Changing an antibody Fv against PqqD

Target, pyrroloquinoline quinone biosynthesis protein PqqD from candidate division MSBL1 (possibly one domain of it): MELSKHAKVRMEKFGAVIFDTLKEDVFTTNEQGAEIVQLLQNGKSQREIIEELTNRYDENHDDIASDVNNFLDELAEKEILVGVE

Starting Fv, numbered sequentially along each chain: VH: EVQLQESGPSLVKPSQTLSLTCSVTGDTKTNVMWSWIRKFPGNKLEYMGYIINDGRTSYHPSLKSRISITRDTSKNQYYLQLNSVTTEDTATYYCARTIMPYWGQGTSVTVSS VL: DIVLTQSPATLSVTPGDSVSLSCRASQSVSDYLHWYQQKSHESPRLLIKYEDELESGIPSRFSGSGSGTDFTLSINSVETEDFGMYFCQQDFTADSTFGGGTKLEIK

A model of the two together, with the target as the first chain:
């Protein structure tokens, strides 16, 4: 899975802004969403993202996995994320 | 089809607040970014900051203590307030919808006693 | 802040010449580099977005190239309507910045 070629990401203090150059709109996210997007830009898989965030935070693995899965599903529904099985 | 128009005073005294309005017509997008940019004498452009339709803002660090960008969704208007102006704030001020190349006409503001 | 250095400051040419305008970034901005034209008493006009994407309605004699820190705006066969100021902008970071501009003027 990877970000669409039409998705242009900019990091912000509040998280990130993702510009969709095809739809001509903007998707925003909080700081945790911005971390997930950076890991996607670095070629990380869904599993690798969950593992890395679980190691970074003293939080329940299943809660992190649920948050990551829901966020990636939202990106896929908006066609910001492509190649999702 | 998208048109932006800046309005406000052309002359402001030092230490006062500069208040400008950007009026938008023809725009049907709901999730876009509205920016304020200014051009100083000598053709130097400065990106001042933005507001997104969800209310989130971002400001240039040099202006953060003095700038406020707000909106009125019922009027489709976007506002710039710049507090405590000096003669160094003399510029042409533009509003823009960034990424999708719509700029207003610009409004010239002089800060002078 | 990312500093964009445009060169030359002024470029004097005859209509029909082909020209290249340079923009250098103090650090990589990936392809988040845009080019604008501004004529006297007009608003800036977007020419090229994201390094090399020609904006709709812009003549094909304009093109962009480069990447990372070195970017070029090319104008093939300059027309009289092309004289004016040209600015590059990066929005790779939240603190978007503009270059100092290049003035394209008639020789």
């Amino acid at each position: 899975m990877e970000l669409s070629k039409h998705a242009k990401v900019r990091m912000e203090k509040f998280g990130a802004v993702i510009f969709d150059t095809l739809k001509e709109d903007v998707f925003t996210t909080n700081e945790q969403g911005a971390e997930i997007v950076q890991l996607l830009q670095n070629g990380k898989s869904q599993r690798e993202i969950i593992e890395e965030l679980t190691n970074r935070y003293d939080e329940n693995h299943d809660d992190i996995a649920s948050d990551v899965n829901n966020f990636l599903d939202e990106l896929a529904e908006k066609e910001i994320l492509v190649g999702v099985e | 089809e998208v048109q932006l128009q800046e309005s406000g005073p052309s002359l402001v005294k030092p230490s006062q607040t500069l208040s400008l309005t950007c009026s938008v017509t023809g725009d049907t997008k709901t999730n876009v970014m509205w920016s304020w940019i200014r051009k100083f004498p000598g053709n130097k452009l400065e990106y001042m900051g933005y507001i997104i339709n969800d209310g989130r803002t971002s400001y240039h660090p040099s202006l953060k203590s003095r700038i406020s960008i707000t909106r009125d969704t019922s009027k489709n208007q976007y506002y710039l307030q710049l507090n405590s102006v000096t003669t160094e704030d003399t510029a042409t001020y533009y509003c823009a919808r960034t990424i999708m190349p719509y700029w207003g006409q610009g409004t010239s503001v002089t800060v002078s006693s | 802040d990312i500093v964009l250095t445009q060169s030359p400051a002024t470029l004097s040419v005859t209509p029909g010449d082909s020209v290249s305008l340079s923009c250098r970034a103090s650090q990589s901005v990936s392809d988040y580099l845009h080019w604008y034209q501004q004529k006297s008493h007009e608003s800036p006009r977007l020419l090229i977005k994201y390094e090399d994407e020609l904006e709709s309605g812009i003549p094909s004699r304009f093109s962009g190239s480069g990447s990372g820190t070195d970017f070029t705006l090319s104008i093939n066969s300059v027309e009289t309507e092309d004289f004016g100021m040209y600015f590059c902008q990066q929005d790779f970071t939240a603190d978007s910045t503009f270059g100092g501009g290049t003035k394209l003027e008639i020789k």

The site lay on target strands and loops between K8 and N30. It combined nonpolar side chains, including F14 and F19, with the charges of K8, R10, E12 and E24. All structures and binding outcomes here were computed, and none was measured.

The first candidate was light-chain Y32F+L33F+T93S. Were the binder to take these on, the predicted result would be improved binding. In CDR-L1, F32 still lay against target K8 and V9 but had no hydroxyl to bond to the V9 backbone, suggesting that the ring was the useful part. F33 stayed off the target, and S93 only grazed target R10. Light-chain D91 gained a backbone hydrogen bond with R10, while heavy-chain S58 lost its bond to target E12. No single change could be credited, and all three entered the current lead.

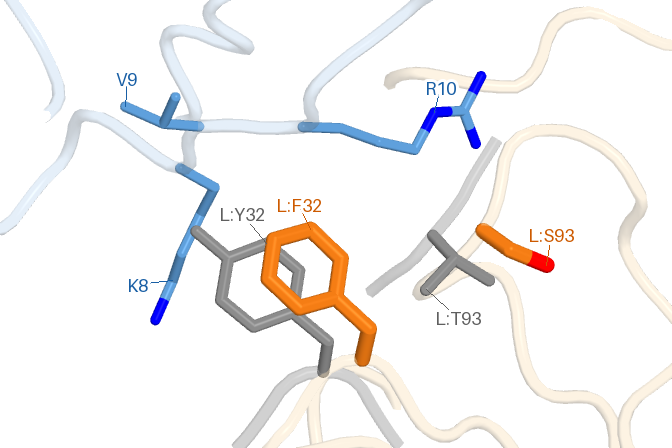
Light-chain Y32F and T93S near target K8, V9 and R10, with old side chains gray, new ones orange and target residues blue. In every panel, a dashed line is a polar contact in that particular model; the description keeps to bonds found in a majority of the models.

With heavy-chain Y50D+I99V and light-chain S93E, the modelled complex seemed much more loosely bound. In CDR-H2, Y50 had rested on target E12 and hydrogen-bonded to it, whereas D50 formed a salt bridge with target R10. In CDR-H3, the shorter V99 kept target F19 but no longer reached E24 or V26. E93 remained marginal. The new charge pair apparently could not repay the lost contacts.

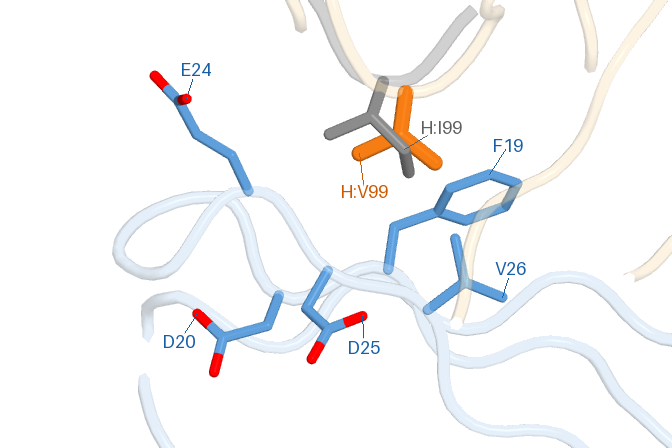
Heavy-chain I99V with target F19, E24 and V26.

The heavy-chain K29Y variant's predicted engagement with the target faded sharply. K29, in CDR-H1, had donated a hydrogen bond to the backbone of target K23, and Y29 found no lasting contact. A flexible chain ending in an amine probably reached that backbone as a rigid ring could not.

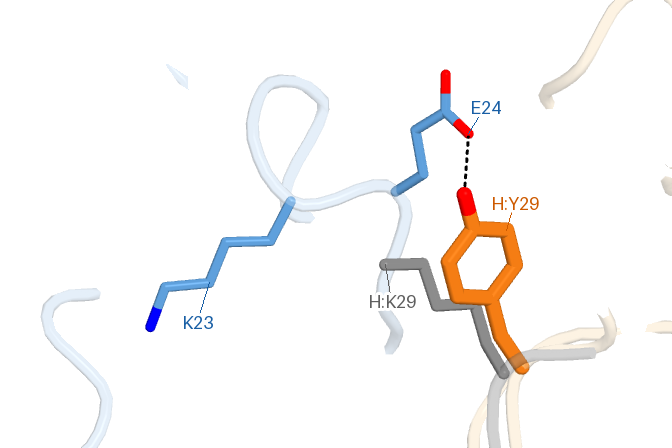
Heavy-chain K29Y with target K23 and E24.

Scoring heavy-chain K29R+N31D+Y50W suggested far poorer binding. The original residues had hydrogen-bonded to the target's K23 backbone, V26 backbone and E12, respectively. This candidate could not be placed reliably on the target, so its contacts offered no explanation.

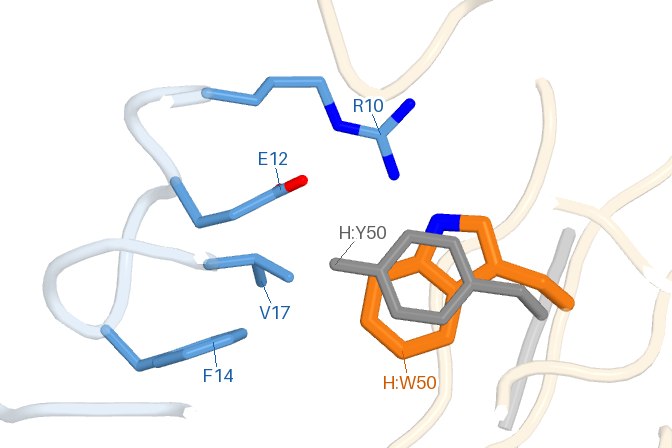
Heavy-chain Y50W with target R10, E12, F14 and V17.

Logged light-chain E53Y. Predicted affinity for the target: greatly worsened. E53, in CDR-L2, had only brushed target K8, and Y53 made no persistent contact. Losing a negative charge near that lysine may have mattered, but the contacts did not explain so large a drop.

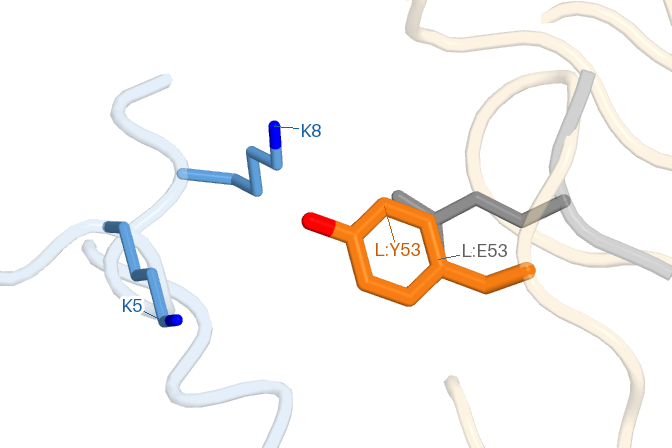
Light-chain E53Y with target K5 and K8.

Were the binder to take on heavy-chain N31W+M100N, a large loss of binding would be expected. N31, in CDR-H1, had paired backbone to backbone with target V26. W31 lost that pairing and leaned on target F19 and V26, while position 100, in CDR-H3, moved from target E24 to F19. Heavy-chain I52, D54 and R56 all let go of target T28, suggesting that the changes had displaced the binder.

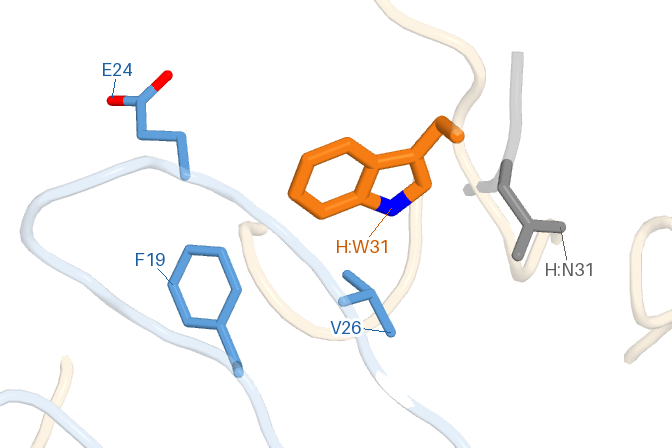
Heavy-chain N31W with target F19, E24 and V26, the old binder laid onto the new pose.

With light-chain Y50W, the modelled complex seemed more tightly bound. The CDR-L2 tyrosine had covered target K8 and T21. Tryptophan kept both and reached target F19, which light-chain F32 now met as well. The broader ring plausibly buried more of this aromatic patch. This candidate became the current lead.

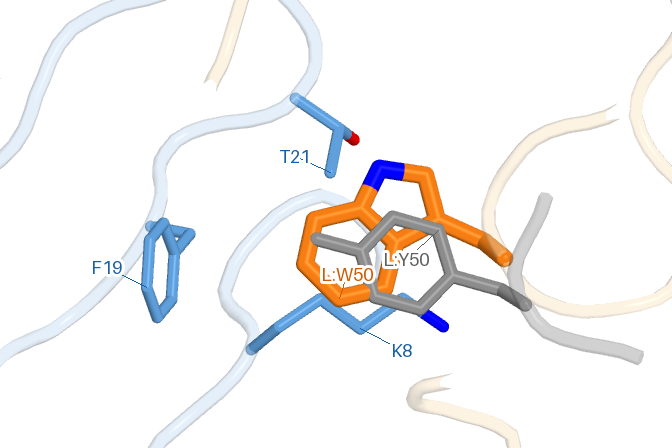
Light-chain Y50W with target K8, F19 and T21.

The heavy-chain Y50D variant's predicted engagement with the target faded. Tested alone, aspartate again exchanged the tyrosine's contacts with target E12 for a salt bridge to R10. Heavy-chain S58 picked up E12, but light-chain D91 lost its bond with R10. A short acid was probably a poor substitute for a ring that could both cover the glutamate and donate a hydrogen bond to it.

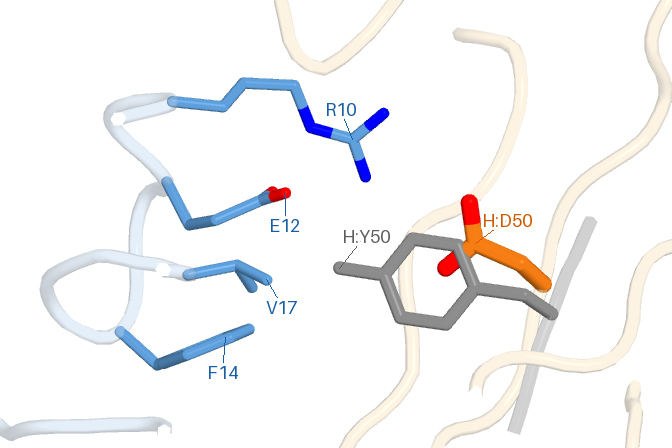
Heavy-chain Y50D with target R10, E12, F14 and V17.

Scoring heavy-chain V32W+R56N with light-chain F92Y suggested poorer binding. In CDR-H1, W32 sat against target E24, where valine had met D25. In CDR-H2, N56 kept target F14 but lost the arginine's packing and hydrogen bond at T28, perhaps for lack of reach. Y92 stayed at the fringe of target R10. Their effects could not be separated.

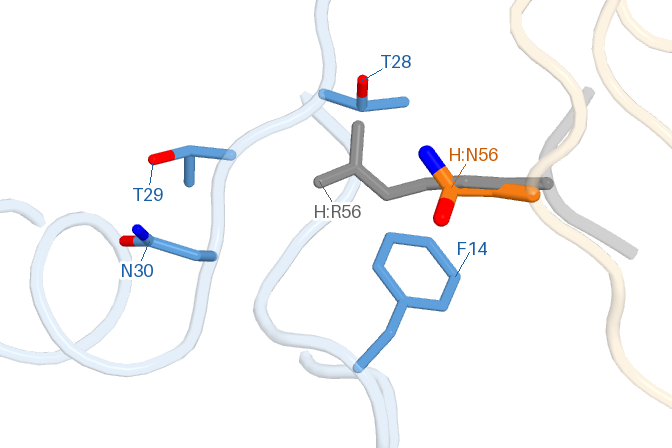
Heavy-chain R56N with target F14, T28, T29 and N30.

Logged heavy-chain N31S+D54E. Predicted affinity for the target: worsened. S31 preserved the backbone pairing with target V26. In CDR-H2, the longer E54 lost the aspartate's hydrogen bond to target T28, and heavy-chain R56 also left that threonine. This hinted at a tight length requirement at position 54, though neither change was tested alone.

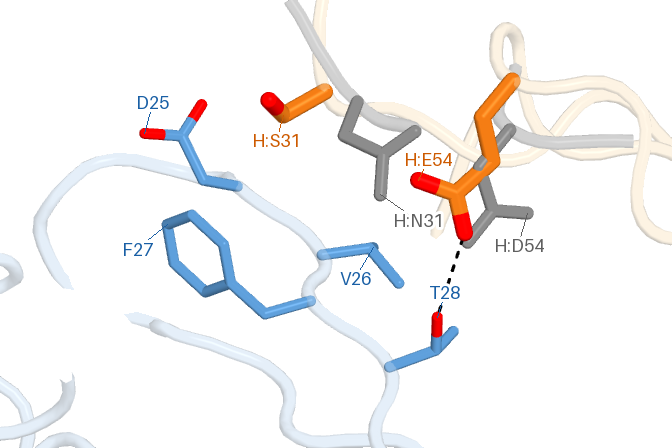
Heavy-chain N31S and D54E with target D25, V26, F27 and T28.

Were the binder to take on heavy-chain I99G and light-chain D31Y, the predicted result would be a large loss of binding. Glycine removed the side chain that had lain against target F19, although heavy-chain T98 now met that ring. In CDR-L1, Y31 gave up the salt bridge to target K8 and hardly reached it. Both losses plausibly contributed.

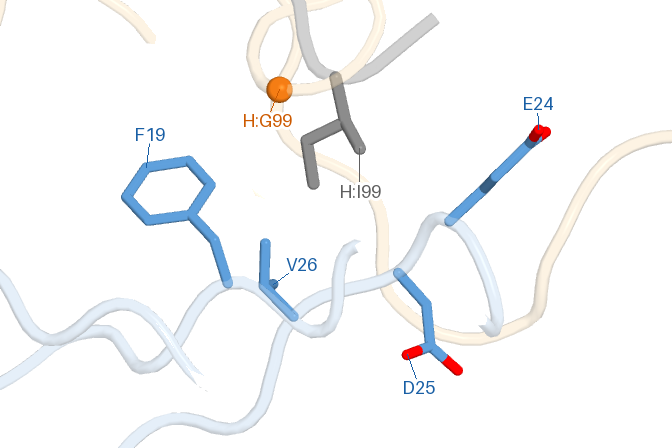
Heavy-chain I99G with target F19, E24, D25 and V26.

With light-chain D31Y alone, the modelled complex seemed more loosely bound. Y31 rested against target K8 but could not pair with its charge, and new contacts from light-chain F32 and D91 to target R10 apparently did not compensate. This milder drop implied that I99G had added to the preceding loss.

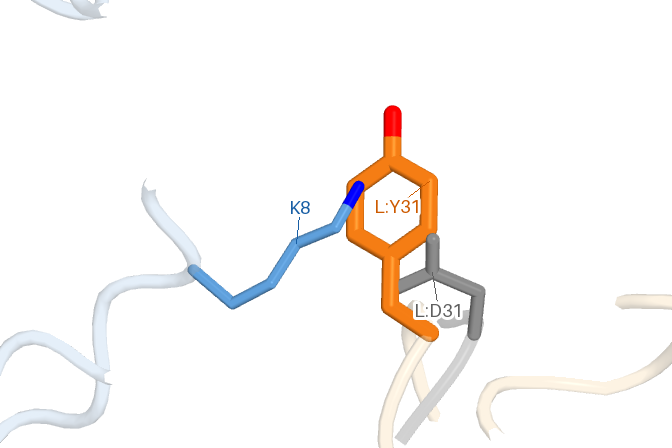
Light-chain D31Y with target K8.

The heavy-chain M33I+M100L variant's predicted engagement with the target faded. In CDR-H1, M33 had spanned target V17 and F19, while the branched I33 met F19 and V26. L100 kept the contact with target E24. Heavy-chain V32 and R56 lost packing against target D25 and T28, respectively, so shape may have mattered even among nonpolar residues.

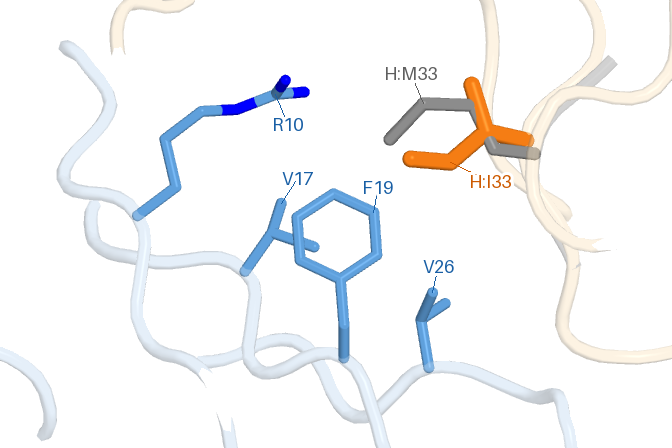
Heavy-chain M33I with target R10, V17, F19 and V26.

Scoring light-chain W50M suggested far poorer binding. Methionine only skimmed target K8, F19 and T21, all of which tryptophan had covered, and heavy-chain contacts with target D25 and T28 also fell away. Taken with the tyrosine result, this pointed to a need for a broad, flat ring.

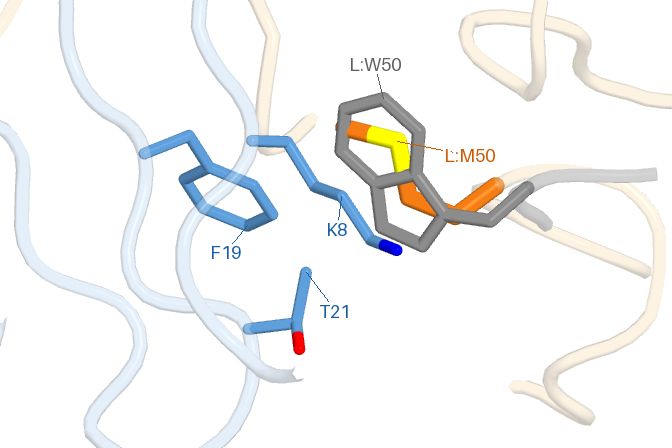
Light-chain W50M with target K8, F19 and T21.

Logged heavy-chain R97A with light-chain K49P+S93I. Predicted affinity for the target: greatly worsened. Framework K49 had formed a salt bridge with target E24, and R97, in CDR-H3, had sat at the edge of that glutamate. Neither replacement held a contact, while I93 stayed peripheral to target R10. Removing positive charge around E24 was a likely cause, and proline may also have strained the framework.

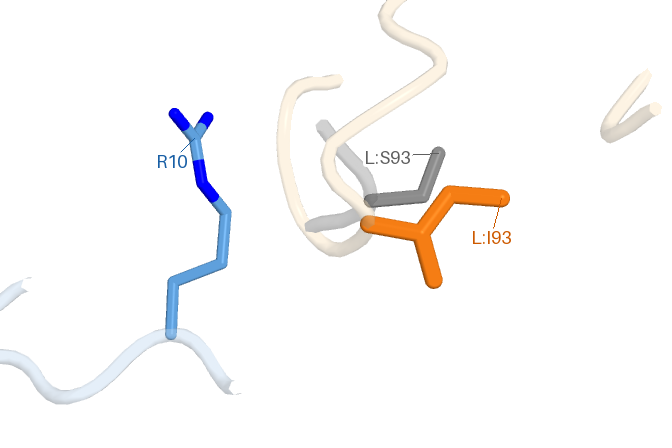
Light-chain S93I with target R10.

Were the binder to take on heavy-chain P101E and light-chain D91S, the predicted result would be improved binding. Position 101, in CDR-H3, stayed off the target. In CDR-L3, S91 kept the backbone hydrogen bond with target R10, which needed no acidic side chain. Heavy-chain Y50 gained target F14 and heavy-chain T98 gained F19, while heavy-chain M100 left target E24. The benefit seemed indirect and could not be assigned to either change. Both were kept.

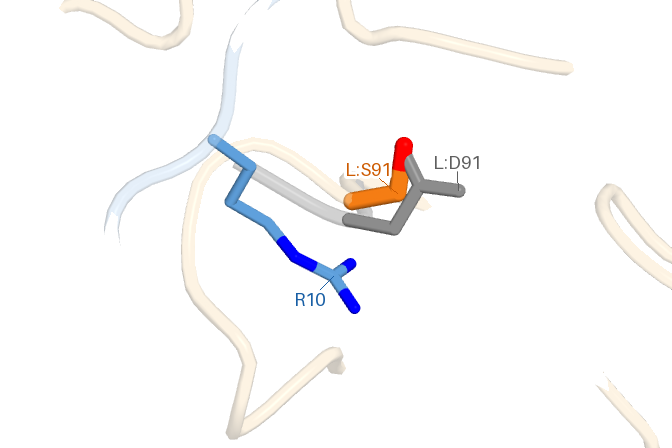
Light-chain D91S with target R10.

That candidate was the best overall, carrying heavy-chain P101E and light-chain Y32F+L33F+Y50W+D91S+T93S. It had a confidently modelled interface and far better predicted binding than the start.

Final Fv: VH: EVQLQESGPSLVKPSQTLSLTCSVTGDTKTNVMWSWIRKFPGNKLEYMGYIINDGRTSYHPSLKSRISITRDTSKNQYYLQLNSVTTEDTATYYCARTIMEYWGQGTSVTVSS VL: DIVLTQSPATLSVTPGDSVSLSCRASQSVSDFFHWYQQKSHESPRLLIKWEDELESGIPSRFSGSGSGTDFTLSINSVETEDFGMYFCQQSFSADSTFGGGTKLEIK

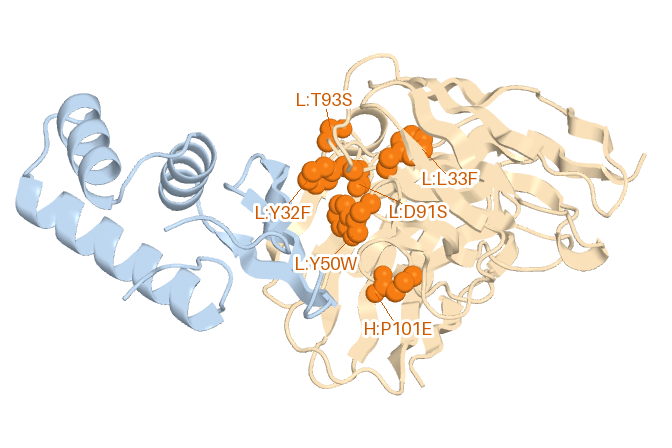
The whole final complex, with the target pale blue, the binder pale orange and side chains differing from the start as orange spheres.

The predictions favored aromatic cover over target K8 and F19, from a tryptophan at light-chain 50 beside a ring at light-chain 32, with heavy-chain M33 against target V17 and F19. They favored opposite charges around that patch: light-chain D31 for target K8, and light-chain K49 and heavy-chain R97 for target E24, although the latter two were only changed together. On the heavy chain, they favored keeping K29 for the target's K23 backbone, Y50 for target E12, the backbone pairing of position 31 with target V26, and D54 and R56 at target T28.

The predictions disfavored tyrosine in place of heavy-chain K29 or light-chain D31 or E53, and the loss of the ring at position 50 of either chain, even in exchange for a salt bridge to target R10. On the weaker evidence of combined changes, they also argued against tryptophan at heavy-chain 31 or 32 and against shrinking heavy-chain I99.